The target is a C2 domain-containing protein from Asteraceae.

Target sequence: MAKRHSRDIELTIISAESLSLTGNRRVKKNPFVVIKIESNADEATEMDTGNGPNPTWNQKFFMNMPMNARFLTLEVRCRKFSGDHLIGSAWVPTSDFDGGYFPMNYLHLLSYRLRDRNGERNGIINISIKINNNGQRISQGVAVGVPLHLRY

Starting binder sequence: MVWLLIEVYPNPESKKGNEYIVIVFLPKELKKLIGQPEVQSAQFRVRKDDDGVKIIGYIGDNPKYLKLLTPEVKEAIAIAVEVAVKIMQ

Structure prediction before any mutation:
Amino acid sequence: MAKRHSRDIELTIISAESLSLTGNRRVKKNPFVVIKIESNADEATEMDTGNGPNPTWNQKFFMNMPMNARFLTLEVRCRKFSGDHLIGSAWVPTSDFDGGYFPMNYLHLLSYRLRDRNGERNGIINISIKINNNGQRISQGVAVGVPLHLRY
Amino acid sequence: MVWLLIEVYPNPESKKGNEYIVIVFLPKELKKLIGQPEVQSAQFRVRKDDDGVKIIGYIGDNPKYLKLLTPEVKEAIAIAVEVAVKIMQ
Repeated sequence: MAKRHSRDIELTIISAESLSLTGNRRVKKNPFVVIKIESNADEATEMDTGNGPNPTWNQKFFMNMPMNARFLTLEVRCRKFSGDHLIGSAWVPTSDFDGGYFPMNYLHLLSYRLRDRNGERNGIINISIKINNNGQRISQGVAVGVPLHLRY
Repeated sequence: MVWLLIEVYPNPESKKGNEYIVIVFLPKELKKLIGQPEVQSAQFRVRKDDDGVKIIGYIGDNPKYLKLLTPEVKEAIAIAVEVAVKIMQ
């Protein structure tokens, strides 16, 4: 049975950049992102068209993440004649966005390197993620405005 | 002149109580510096000791975060941490 507590997350797949779209260079690639959380059905973005190696999706997903899940997986794929081709993947650890030291519903804006099947770097994926829960704030932050390029 | 908004949070895993999570919100100029207009903020782990404020890592996995750490931005982070620590007392 599922754990008594789970995370309701709001994940936005914003964009990727600097993808090397290997294979037939004359055929346009239309990348899309598959989101994987253990024990859940996969979710997927629409295909990006016309942006080449710098796709933009800006697509939001509301997902329930089991408390025992320690990461989610993002896979950037493209459709080929023989099926999906993996362009790159990234693990997003829950520790990057699930902490009691942030305000409730804090929106994390994070980027992750993508790695291909051989473990080689292939671009960056940009996301936003927050947990929609009623957990307590454990710590308080301080916001400071600092003028840039002034030396005092 | 550009104003840099920085949020500072204590790191609850710090055994000495001298580590913080710092969120730097990126104005247009810093987005241009790293060539990533879709990146809105970067989160750094910092340590404050007798020698000052040191950036010891970042959250996420984007090497372009390191390009943000010009001398000017490092100084801004140090100022924000020093101010925040005084307020948190």

All structures and binding outcomes here are computed predictions, not measurements.

What does L4I do to the starting binder, whose first strand pairs with target V146 through the backbone of L4? Predicted affinity is about the same, so the starting design remains the current lead. Isoleucine keeps the pairing and adds contact with target V146 and L148, to no evident benefit.

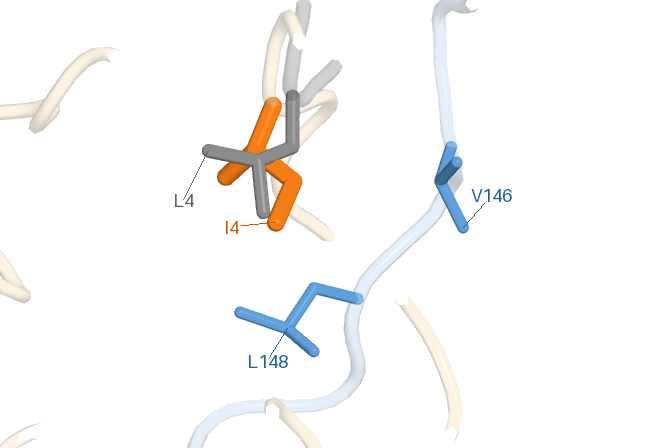
L4I beside target V146 and L148, with the old side chain gray, the new one orange and target residues blue. Here and below, any dashes link polar atoms that lie close in one sampled model; the text counts only contacts that most of the models share.

How does L66K fare, at a site in the binder's second helix with no lasting target contact? Predicted binding is stronger, and this mutant becomes the current lead. K66 also stays off the target, so the effect is probably indirect. Elsewhere, hydrogen bonds to target E17 and L109 appear, while contacts with target S111 fade.

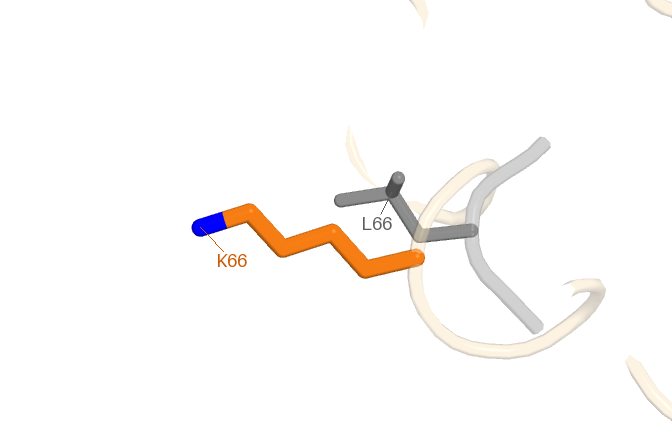
L66K, with no target residue close enough to draw.

What happens with P10S and E38Q, when first-strand P10 rests against target Q140 and loop residue E38 hydrogen-bonds through its backbone to target E17? The pair is predicted to improve binding and is carried forward. S10 forms a backbone hydrogen bond with target Q140, plausibly because serine has the amide hydrogen that proline lacks. Q38 keeps the E17 bond, reaches target S15 and removes a negative charge beside a glutamate. Either substitution could contribute.

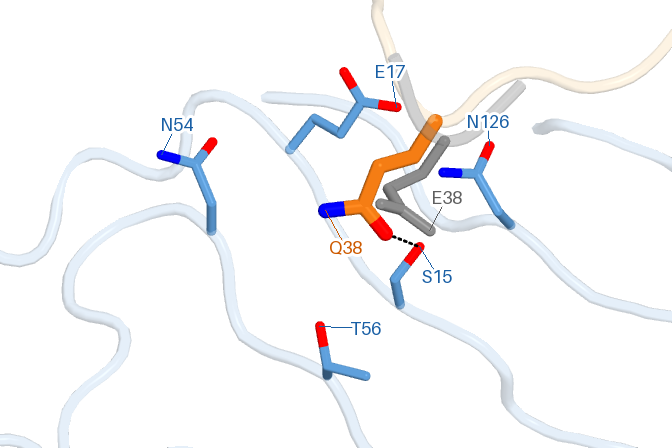
E38Q near target S15, E17 and N126.

What about Y9Q, Q38R and E72Y together? Binder Y9 lies against target Y101, F102, P103 and Y106, Q38 contacts target S15 and E17, and helical E72 forms a salt bridge with target R151. Predicted affinity is much lower, and the mutant is dropped. No reliable complex emerges. Losing a ring from an aromatic patch is a plausible cause, though not an isolated one.

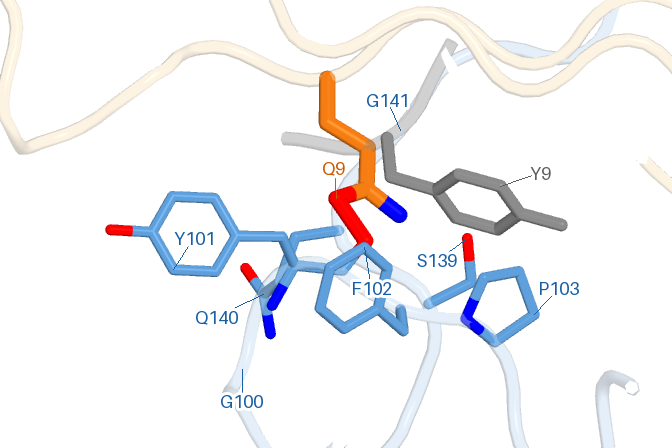
Y9Q near target Y101, F102 and P103.

How does the binder respond to L4I, F44Y and E82K? L4 pairs with target V146, while F44 in the third strand and E82 in the third helix have no persistent target contacts. This mutant is a better predicted binder and becomes the current lead. I4 again touches target V146 and L148, and binder Y65 regains a hydrogen bond to target S111. Since L4I alone was neutral, Y44 or K82 may help indirectly, although neither engages the target.

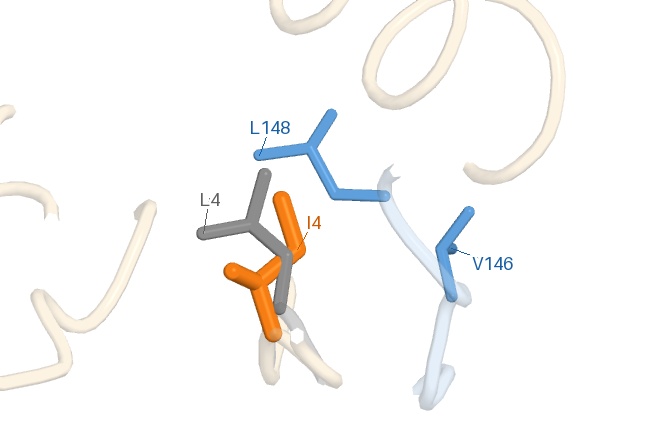
L4I next to target V146 and L148.

What comes of I23W, where the binder's second strand meets target F102? Predicted binding is far weaker, so I23 stays. Tryptophan also reaches target Y106, H108 and L109, but binder Y9 loses target Y101 and F102, and S10 loses its backbone bond to target Q140. The bulky ring probably displaces its neighbors.

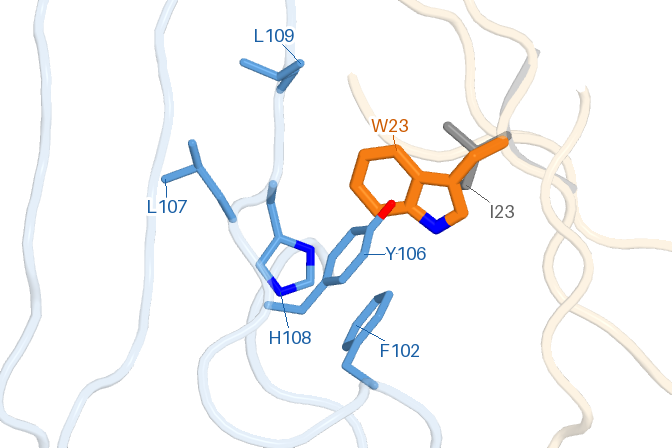
I23W among target F102, Y106, H108 and L109.

What is the effect of P12A, in a binder loop that leans on target I138, S139 and Q140? Predicted affinity hardly moves, and the current lead stands. Alanine gives up those contacts, suggesting that they contribute little.

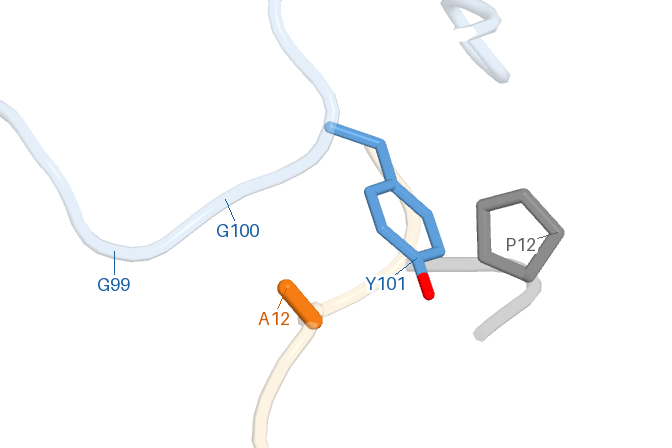
P12A near target G99, G100 and Y101, with the old binder laid onto the new pose.

How do the loop substitutions Q36N and N62D fare, given that Q36 touches target I124 and N62 touches target S111? They are predicted to impair binding and are not kept. The shorter N36 loses its contact, while D62 touches both S111 and I124. Binder S41 and Q43 also lose contacts with target L109 and L110, respectively, so this region may sit less well.

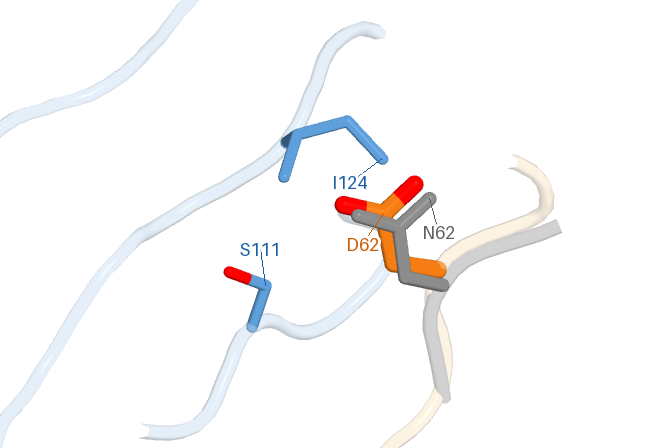
N62D beside target S111 and I124.

What follows from I4L, Y44F and D61K? I4 contacts target V146 and L148, and Y44 is off the interface. Loop residue D61 makes backbone bonds with target S111 and R113, plus a salt bridge with R113. The mutant is a much poorer predicted binder and is set aside. L4 keeps its strand pairing and F44 stays off the target, but K61 loses the salt bridge and the S111 bond. Lysine beside arginine may be repelled, though the two reversions could share the blame.

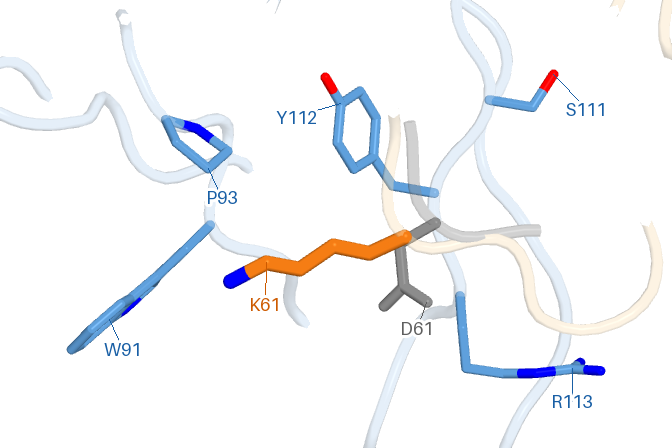
D61K near target S111, Y112 and R113.

What do V73L and I79T do in the binder's third helix, where V73 meets target L148 and I79 meets target V146? Predicted binding is essentially unchanged, and the current lead stays. L73 only grazes L148 and T79 loses its contact, so these hydrophobic positions appear to have some latitude.

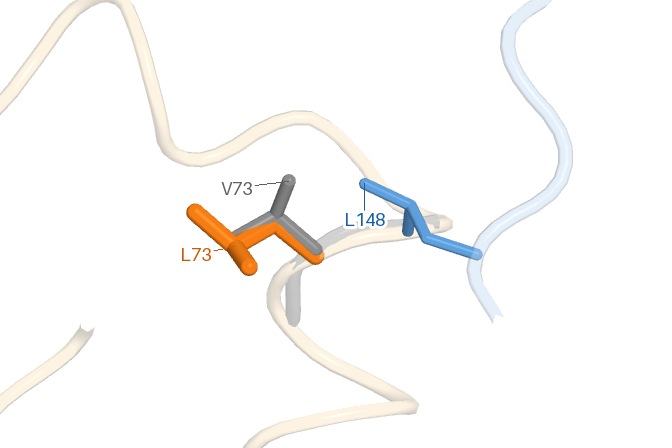
V73L beside target L148.

What about E7L, R45K and N62L? First-strand E7 hydrogen-bonds to target Y106 and touches target A143, third-strand R45 brushes target S95 and Y101, and N62 rests on target S111. Predicted affinity is far lower, and none is retained. The complex is too uncertain to read new contacts. Leucine cannot supply glutamate's hydrogen bond, which may be part of the reason.

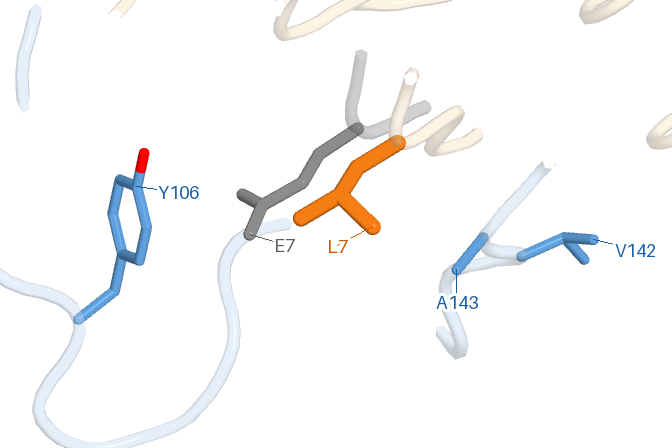
E7L near target Y106, V142 and A143.

How does the binder's third strand take S41A and Q43I, when both original residues hydrogen-bond to the backbone of target L109? Predicted binding is weaker, so both originals stay. A41 merely touches L109, and I43 makes only glancing contact with target F102, L109 and L110. Nonpolar side chains cannot satisfy backbone polar groups, which likely explains the decline.

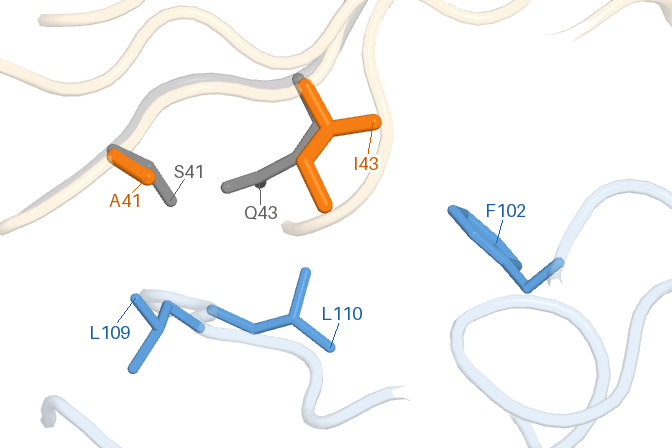
S41A and Q43I near target F102, L109 and L110.

What happens with I6E, F25Y and A80K? First-strand I6 pairs with target V144, helical A80 sits against that same valine, and second-strand F25 skims target Y106 and L109. The set is predicted to impair binding severely and is discarded. Y25 gains a hydrogen bond to Y106, but E6 loses the strand pairing and K80 leaves the target. Charges are probably unwelcome along this valine-rich surface.

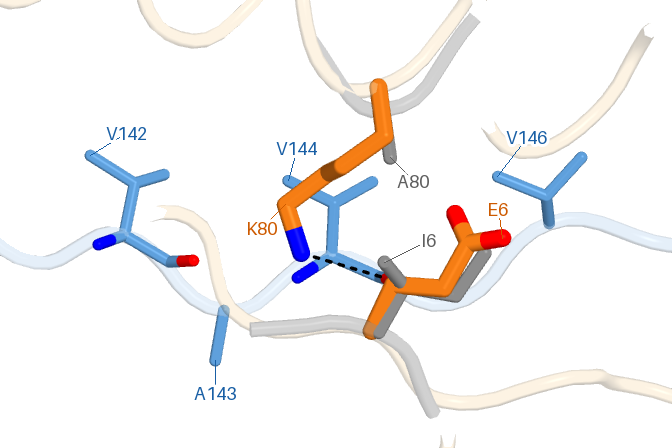
I6E and A80K near target V142, A143, V144 and V146.

What is the effect of the reversions I4L and Q38E, with I4 against target V146 and L148 and Q38 against target E17? Predicted affinity is comparable, and the current lead is unchanged. L4 loses its side-chain contacts, but both positions keep their backbone bonds. This hints that P10S, more than E38Q, drove their earlier joint gain.

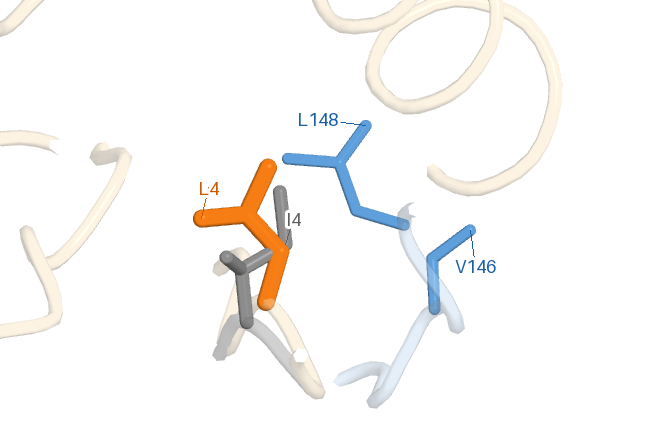
I4L alongside target V146 and L148.

How do I6Y, D61T and A80M fare, when I6 and A80 adjoin target V144 and D61 bonds with target S111 and R113? The mutant is an equally good predicted binder and does not replace the current lead. Y6 keeps the strand pairing, and both Y6 and M80 reach target V146, suggesting room for larger uncharged residues. T61 still hydrogen-bonds to S111 and R113, so the salt bridge seems dispensable in this setting.

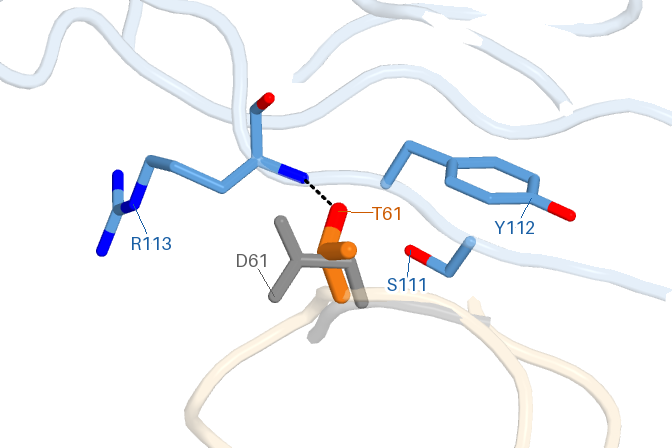
D61T beside target S111, Y112 and R113.

What comes of Q36L, Q38S and D61N, in binder loops that contact target I124, E17 and the S111 to R113 stretch, respectively? Predicted binding is much weaker, and the mutant is dropped. L36 and S38 make only faint contact, and the backbone bond from position 38 to E17 is gone. N61 keeps its backbone bonds but has no salt bridge. Because the T61 mutant managed without that bridge, the loosened loop at 36 and 38 is the likelier cause.

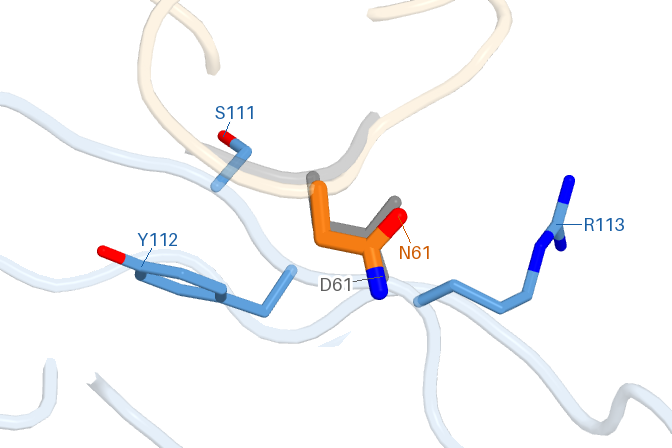
D61N near target S111, Y112 and R113.

What does L30P do in the binder's first helix, where L30 touches target L148? Predicted affinity is sharply lower, so leucine stays. P30 loses that contact, and nearby Q36 and Q38 release target I124 and E17. Proline probably distorts the helix and the loop after it.

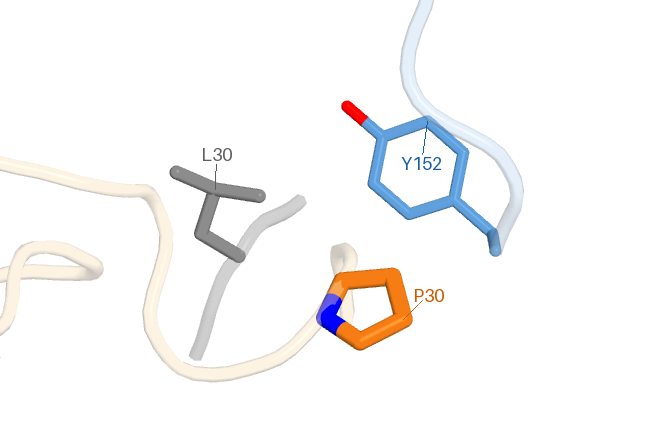
L30P near target Y152, with the old binder laid onto the new pose.

What about E7D and E72Q, given that E7 hydrogen-bonds to target Y106 and E72 forms a salt bridge with target R151? The result is a poorer predicted binder and is not kept. D7 seems too short to make the hydrogen bond, while Q72 still touches target L148 but loses the bridge. That bridge also vanished with P12A at no predicted cost, which points tentatively to position 7.

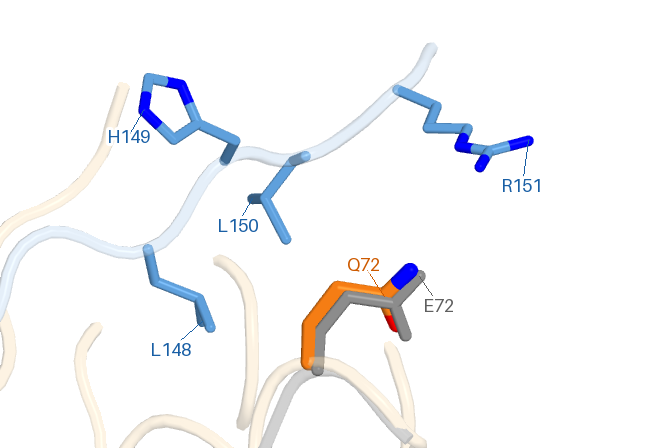
E72Q near target L148 and R151.

The best design overall carries L4I, P10S, E38Q, F44Y, L66K and E82K, and its predicted binding is far stronger than that of the starting binder.

Final binder sequence: MVWILIEVYSNPESKKGNEYIVIVFLPKELKKLIGQPQVQSAQYRVRKDDDGVKIIGYIGDNPKYKKLLTPEVKEAIAIAVKVAVKIMQ

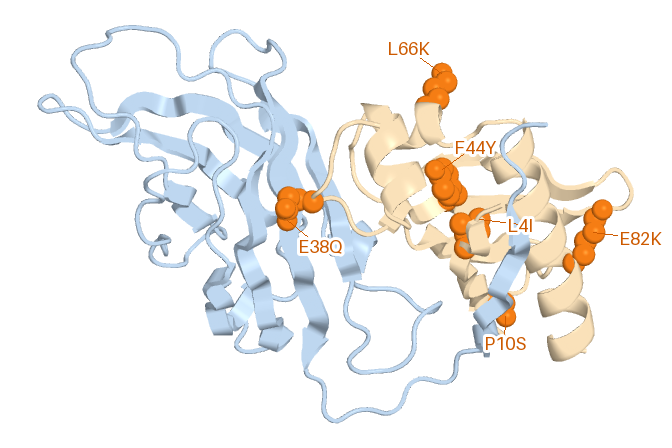
The final complex, with the target pale blue, the binder pale orange and side chains that differ from the start as orange spheres.

The predictions favor a binder whose first strand pairs with target Q140 to L148 through positions 2, 4, 6, 8 and 10, with a backbone hydrogen-bond donor at 10. Hydrophobic residues from that strand and the third helix cover target V142, V144, V146 and L148. Larger uncharged side chains are tolerated at binder positions 6 and 80, whereas charges there appear costly.

At target Y101, F102 and Y106, the predictions favor an aromatic residue at binder position 9, a moderately sized hydrophobic one at 23 and glutamate's reach at 7. They also favor polar side chains at 41 and 43 for the backbone of target L109, a loop around 38 that stays bonded to target E17, and aspartate or threonine at 61 beside target R113. Tryptophan at 23, proline at 30 and probably lysine at 61 are best avoided. Several of these preferences rest on combined substitutions, and the gain from K66 shows that residues off the interface can matter too.